A surface that mixes exposed hydrocarbon with charged groups poses a double problem: a binder must cover the first without stranding the second away from water. The putative lactoylglutathione lyase from Lachnospiraceae presents such a surface, formed largely of strands and loops, and its partner here is a nanobody.

Target: MSDIEVRGLAHIGIPTSDLKKSIAFYRNLGFRVIVDEKGMEGNHFIFMECSGVVIGLPQPLDETARGRAGTKGDGNIDHFALLVDDLDKTKEVLEEKGVPFATEGISVTEAWRPKSCRCIMVYGPDRVKIEFVEMK

Starting nanobody: QVQLQESGGGLVQAGGSLRLSCAASGTIFSLGSMGWYRQAPGKQREWVAGITGVGMTFYADFVKGRFTISRDNAKNTVFLQMNSLKPEDTAVYYCNRLSLDEDESKRPWGKGTQVTVSS

The predicted pose of the binder on its target:
Amino acid sequence: MSDIEVRGLAHIGIPTSDLKKSIAFYRNLGFRVIVDEKGMEGNHFIFMECSGVVIGLPQPLDETARGRAGTKGDGNIDHFALLVDDLDKTKEVLEEKGVPFATEGISVTEAWRPKSCRCIMVYGPDRVKIEFVEMK
Amino acid sequence: QVQLQESGGGLVQAGGSLRLSCAASGTIFSLGSMGWYRQAPGKQREWVAGITGVGMTFYADFVKGRFTISRDNAKNTVFLQMNSLKPEDTAVYYCNRLSLDEDESKRPWGKGTQVTVSS
């Protein structure tokens, strides 16, 4: 009973400084826009999909923060997200395994209405960020 | 060739519920995101809800927690549970692959299913 039951890859988060340029790039690779959310958590957030692969493209609304996207050199993927059915149970298992948390407790937002999006973020090796998300 | 068949519509009083079904045939359903759309008389078709292959869900703001999209990948079927229905929900409802940036006139559409909500 200490296993995390992951439903699948929810998305890969890829911050962008120029959303129009990024959309054009991924569209040329066969991706289509499936979600367009303005103002979500301080970002203009686009999700795109190709053959079941989902990427999230947050563009910060703040111009200063936007200018910093893409300045990290190679490896500008921010995180990947895993869908789970029971985030409270997931958190307990992660604590039992000693996984370091990147967030304090469970974050709750209204981004995926009508259901609250509940999530936690942890660090893997080399400080890769892994998000666990619960949707209802 | 993708074929879409919507069902489950009908006449219901305000505050009532309906469950719509979408049978999709073809090879793409099990790999990709699906959505529900609606079109009221004299208006443009508008997006209502979407669901990814793994089950992430999204809703238009006007849904306000009243609708729930779900899928059964083994049966290539998508559902829309509609609760607390209002007269303004009256429309023909359609399912399709989820896409916000494709030319609507070039996409395959089914016949849709009529939902009528009386006051």

All structures and outcomes come from computation rather than experiment. Numbering runs sequentially along each chain, without an antibody scheme.

At the outset, the nanobody's CDR1 meets target Glu49, CDR2 covers the region around target Trp112, and CDR3 lies along the target strand from Val33 to Val35. Each candidate is made from, and compared with, the parent, the best design so far. Because mutations arrive in groups, their individual roles can only be inferred.

Per the model, binding after G32L/T57D/R97Q/L98F moves downward. In the parent, Leu98 rests on target Ile34, and Arg97 lies against target Arg32 despite their like charges. Glutamine should ease that repulsion, but any benefit appears outweighed. The candidate has no reliable placement to show how, and the parent stays.

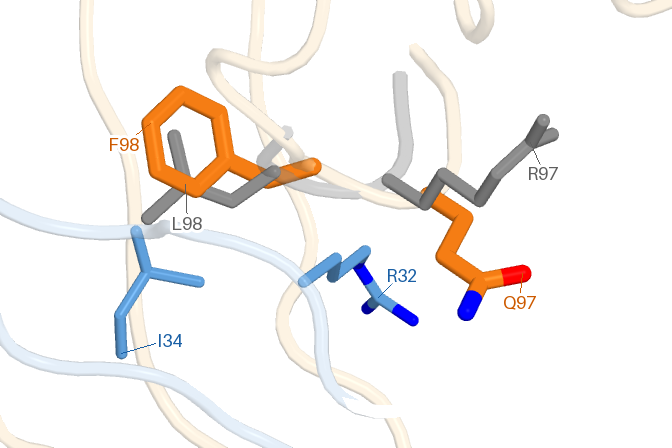
L98F/R97Q near target Arg32 and Ile34, with old side chains gray, new ones orange and target residues blue. Dashes in these pictures mark polar contacts in a single prediction; some don't hold up in repeat predictions, and the text doesn't count them.

Relative to the parent, M56T/L100F/D101L is predicted to bind far worse. Binder Met56 normally reaches a hydrophobic cluster of target Ala10, Leu83, Trp112, Val133 and Met135, which threonine may be too short to fill. Binder Leu100 pairs its backbone with target Val33, and Asp101 forms a salt bridge with target Arg27. With all three changed, no convincing complex emerges.

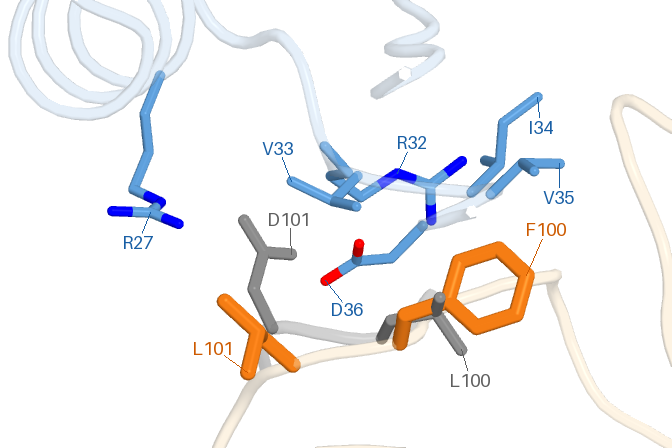
L100F/D101L laid onto the parent's pose, beside target Arg27 and Val33 to Val35.

For S33D/V54T/T57L/D101E, the model expects binding to fall steeply. The parent's Ser33 hydrogen-bonds to target Glu49, so aspartate would plausibly set one carboxylate against another. The mutations also alter binder Val54, which sits on target Gly8, and lengthen the acid facing target Arg27. The resulting geometry is uncertain.

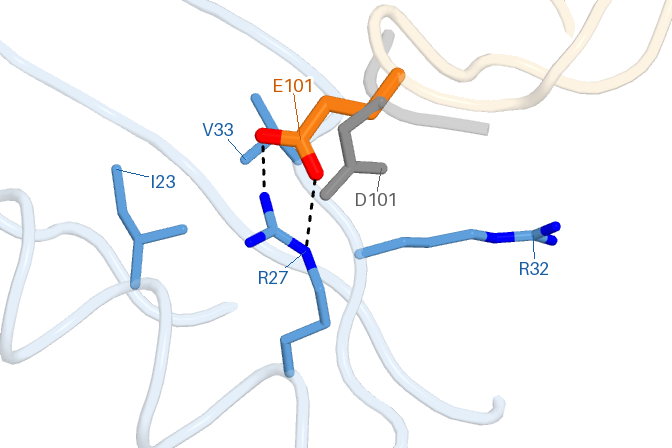
D101E with target Ile23, Arg27, Arg32 and Val33.

The predicted result for L31I/F58K/S99G/D101H is a gain in binding over the parent. Binder Lys58 keeps the phenylalanine's contacts with target Val35 and Trp112, adding a salt bridge to Glu37 and a hydrogen bond to the Arg113 backbone. A hydrocarbon stem with a charged tip seems well matched to this mixed patch. Binder Ile31 settles against target Ser51, while His101 exchanges the aspartate's contacts, including the Arg27 bridge, for a hydrogen bond to target Asp36. Gly99 remains peripheral. All four mutations carry forward.

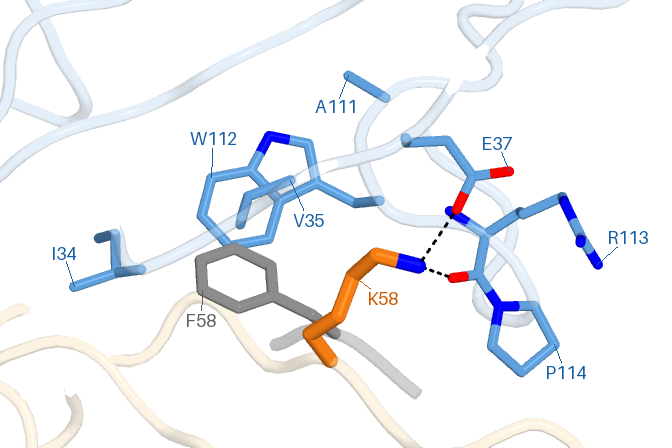
F58K among target Val35, Glu37, Trp112 and Arg113.

The computed verdict on I31L/S33I/M56N/Y59M is strongly detrimental. Asparagine would bring a polar amide to where binder Met56 meets target Leu83, Trp112 and Met135, probably at a cost in desolvation. The candidate also gives up the hydroxyl that bonds to target Glu49 and the ring lying on target Pro114 and Lys115, and it cannot be placed with confidence.

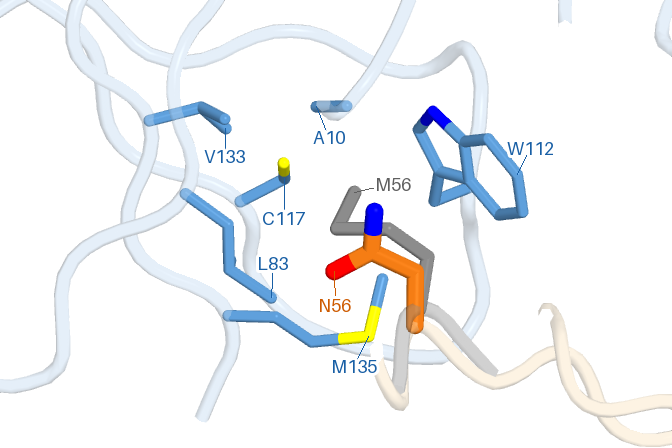
M56N laid onto the parent's pose, among target Leu83, Trp112 and Met135.

Incorporating G32R/M56L/T57S/Y59F is expected to reduce affinity sharply. Leucine preserves the hydrophobicity of binder Met56 but branches where methionine is slender and flexible, so shape may matter in the cluster. Arginine could instead crowd binder position 32, where glycine grazes target Glu49 and Gly52. No dependable structure distinguishes these readings.

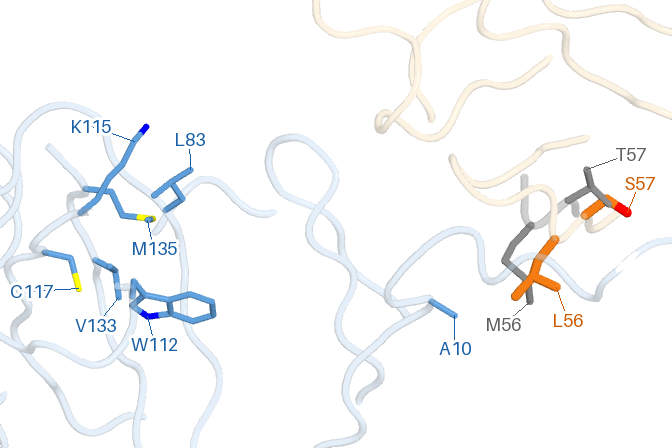
M56L/T57S with target Leu83, Trp112, Lys115 and Met135.

After S33A/G53R/T57M, modelled binding moves upward. Binder Met57 lies against target Lys115 and Met135, which threonine scarcely reaches. Ala33 loses the side-chain hydrogen bond to target Glu49 but keeps the backbone one and nestles against that residue, so the hydroxyl appears dispensable. Arg53 finds no lasting partner. Nearby, binder Ile31 gains a backbone hydrogen bond with target Gly52, and binder Thr52 meets target Val54. This candidate becomes the parent.

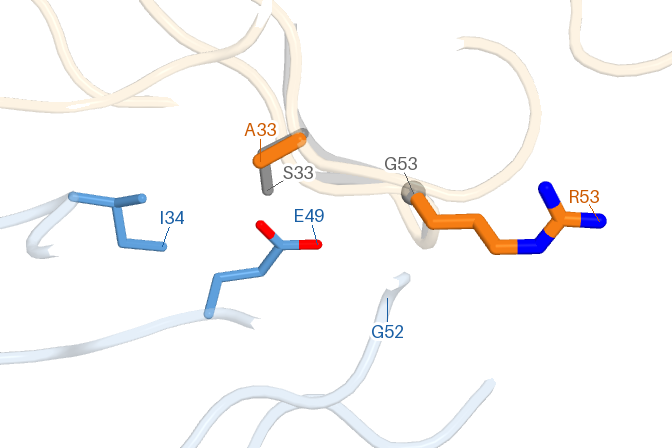
S33A/G53R near target Ile34, Glu49 and Gly52.

Compared with that parent, I28G/T52W/K58G/Y59N is predicted to bind much worse. Glycine removes the lysine side chain that bridges to target Glu37, and asparagine removes the ring over target Pro114. Tryptophan may also overfill the space binder Thr52 occupies beside target Val54 and Trp112. The model settles on no clear arrangement.

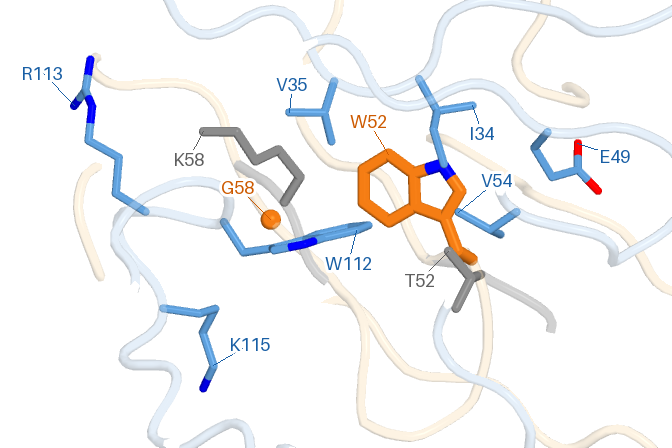
K58G/T52W laid onto the parent's pose, near target Val35, Val54 and Trp112.

With G32Y/G55F/Y59F/L100I, the model expects a large fall in binding. Two binder glycines that only skim the target become aromatic residues, for which there may be no room. Isoleucine moves the branch of Leu100 closer to the backbone, possibly disturbing its fit along target Val33 to Val35. Without a trustworthy complex, both ideas remain conjecture.

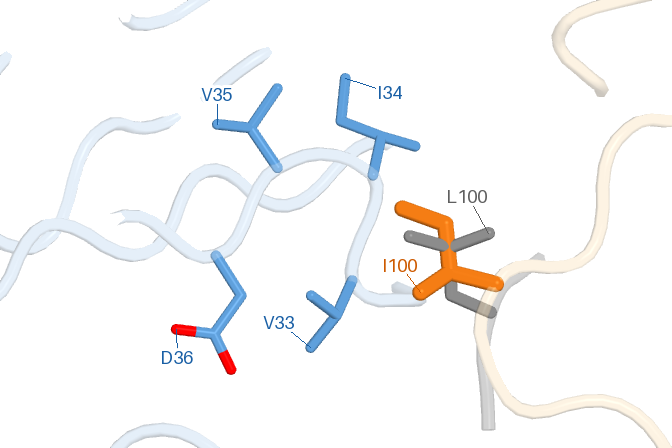
L100I beside the target strand from Val33 to Asp36.

For A33I/K58W/L100F, the computed result is a heavy loss of binding. Tryptophan could cover target Val35 and Trp112 but cannot replace the charge that Lys58 offers target Glu37. The other mutations enlarge binder residues held close to the target by backbone hydrogen bonds, where bulk may be hard to accommodate. The new contacts are unresolved.

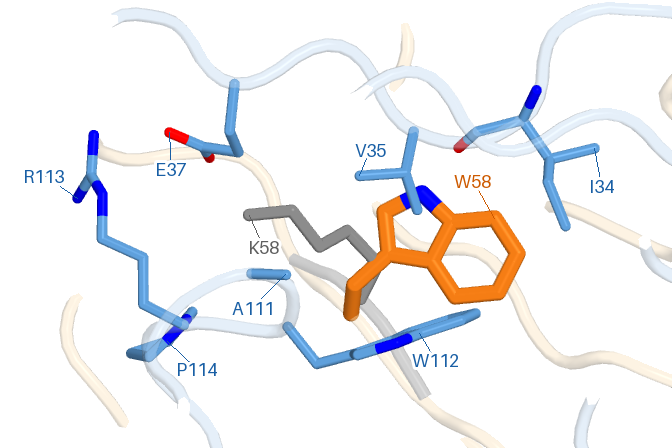
K58W laid onto the parent's pose, among target Val35, Glu37 and Trp112.

The model judges I31L/G32F/K58F/G99S highly detrimental. Three mutations restore starting residues, forfeiting the bridge to target Glu37 and perhaps the closer fit on target Ser51. The fourth puts a ring at binder position 32, close to the target loop bearing Gly52. Either could contribute, as no binding mode is well defined.

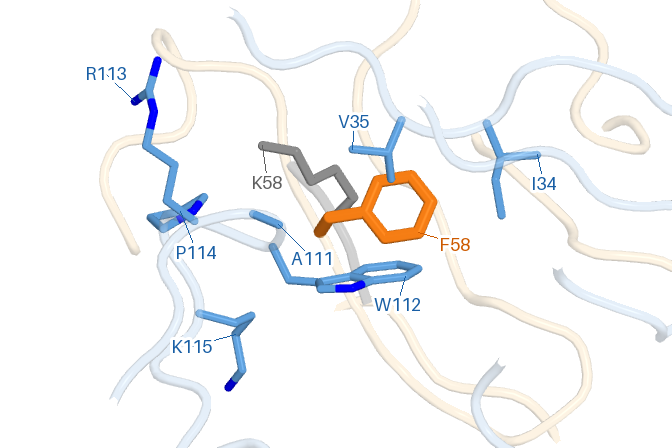
K58F laid onto the parent's pose, with target Val35, Trp112 and Arg113.

Incorporating G32S/L98I/G99D/E104P is predicted to boost affinity. Where glycine hardly meets the target, binder Asp99 forms salt bridges with both Arg27 and Arg32, a plausible source of the gain. Ile98 keeps the contact with target Ile34, Ser32 remains marginal, and Pro104 has no steady partner. Binder Ala33 and His101 gain contacts with target Ile34 and Val33, respectively, while binder Arg97 and Glu102 stop resting on Arg32 and Thr52 leaves target Val54. These mutations pass into the parent.

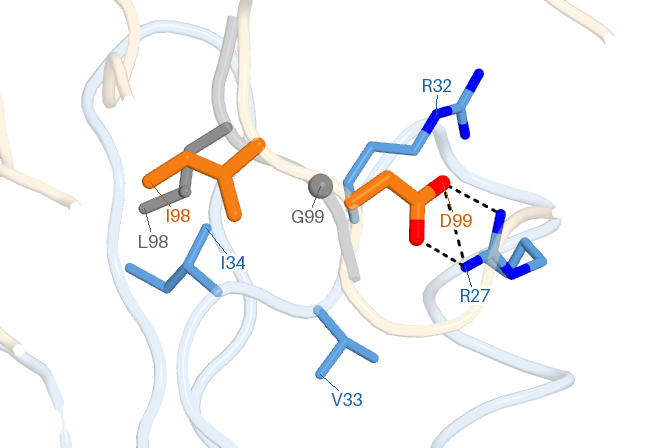
G99D/L98I with target Arg27, Arg32, Val33 and Ile34.

Per the model, binding after I31N/S32L/R53Y moves far downward. The parent's Ile31 leans on target Ser51 and pairs its backbone with Gly52, which binder Ser32 and Arg53 merely brush. A polar residue at 31 beside a larger one at 32 may unsettle this close approach, although the candidate yields no reliable structure.

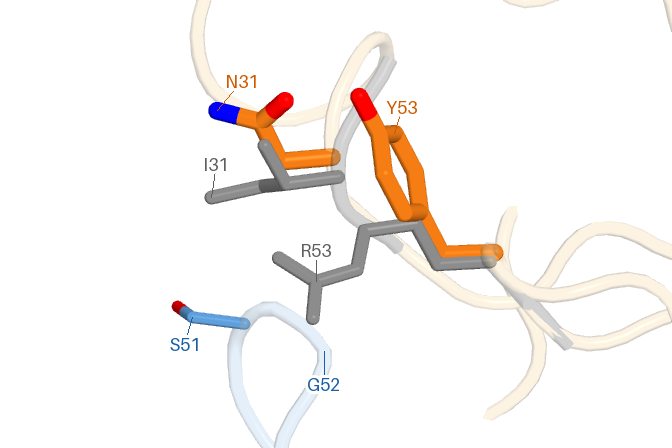
I31N/R53Y laid onto the parent's pose, beside target Ser51 and Gly52.

Relative to the parent, A33L/T52I/Y59D/L100D is expected to bind far more weakly. Aspartates replace binder Tyr59, which covers target Pro114 and Lys115, and Leu100, which covers target Val33 to Val35. Both would offer less nonpolar surface and be costly to bury. Leucine at binder position 33 may also crowd target Ile34 and Glu49. The bound geometry is again indeterminate.

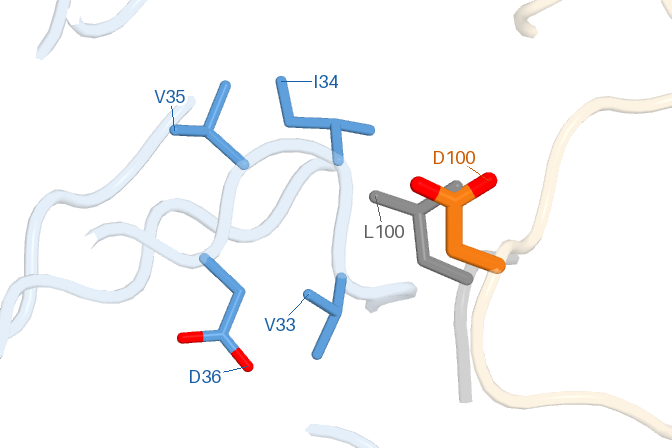
L100D against target Val33, Ile34, Val35 and Asp36.

For A33D/Y59F/L100Y, the model expects binding to drop greatly. An acid would again face target Glu49, and a ring replaces the leucine on the target strand. The loss of the binder's Tyr59 hydroxyl cannot be judged separately, since it always accompanies other mutations and, here too, no credible complex results.

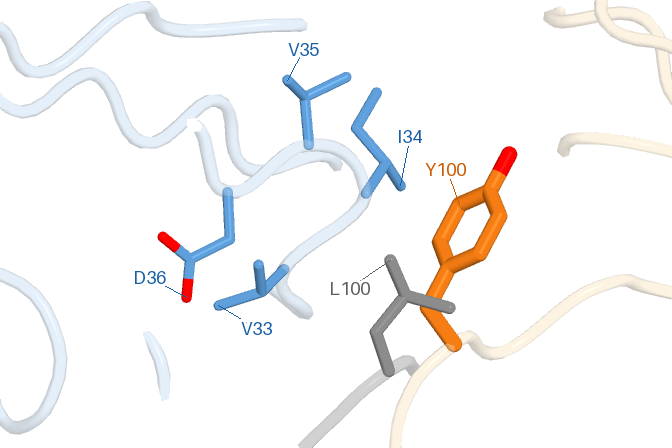
L100Y alongside target Val33 to Asp36.

The predicted result for R53Q/G55V/M57D/E102D is a loss of binding. Binder Asp57 gains a salt bridge to target Lys115 but loses methionine's contact with Met135, and Lys58 no longer lies against target Arg113. Val55 makes no steady contact, while Gln53 and Asp102 stay peripheral. The new ion pair apparently fails to repay the lost packing, and the parent stands.

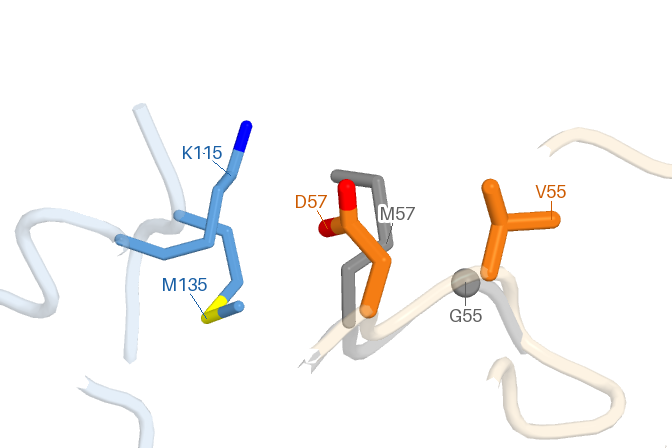
M57D/G55V near target Lys115 and Met135.

The best design combines L31I/F58K/D101H, S33A/G53R/T57M and G32S/L98I/E104P with Asp99, reached by way of glycine. It is predicted to bind far better than the start, with moderate confidence in its modelled interface.

Final nanobody: QVQLQESGGGLVQAGGSLRLSCAASGTIFSISAMGWYRQAPGKQREWVAGITRVGMMKYADFVKGRFTISRDNAKNTVFLQMNSLKPEDTAVYYCNRIDLHEDPSKRPWGKGTQVTVSS

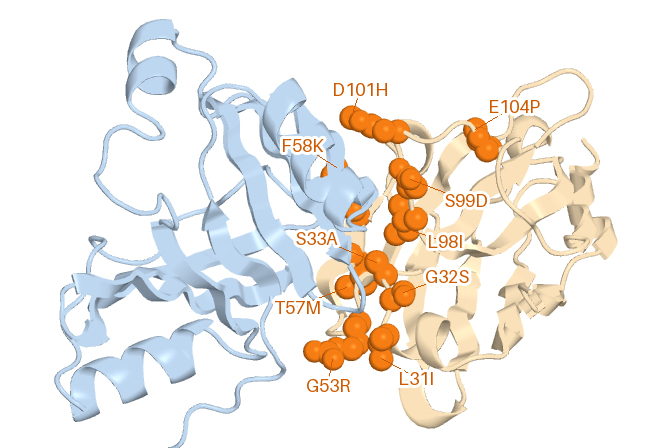
The final complex, with the target pale blue, the binder pale orange and side chains that differ from the start as orange spheres.

The predictions favor a binder with close hydrophobic packing bordered by complementary charges. Met56 fills the cluster around target Trp112, Met57 reaches target Met135, Tyr59 covers target Pro114, and Ile98 and Leu100 lie on the strand around target Ile34. Backbone hydrogen bonds from binder Ile31, Ala33 and Leu100 hold the loops close. Around these, binder Lys58 pairs with target Glu37, Asp99 with Arg27 and Arg32, framework Asp61 with Arg113, and His101 with Asp36.

Within the limits of grouped mutations, the predictions disfavor large side chains at binder positions 32 and 33, an acid at 33 or 57, removal of the charge at 58, and every replacement tried for Met56, Tyr59 or Leu100, even the conservative ones.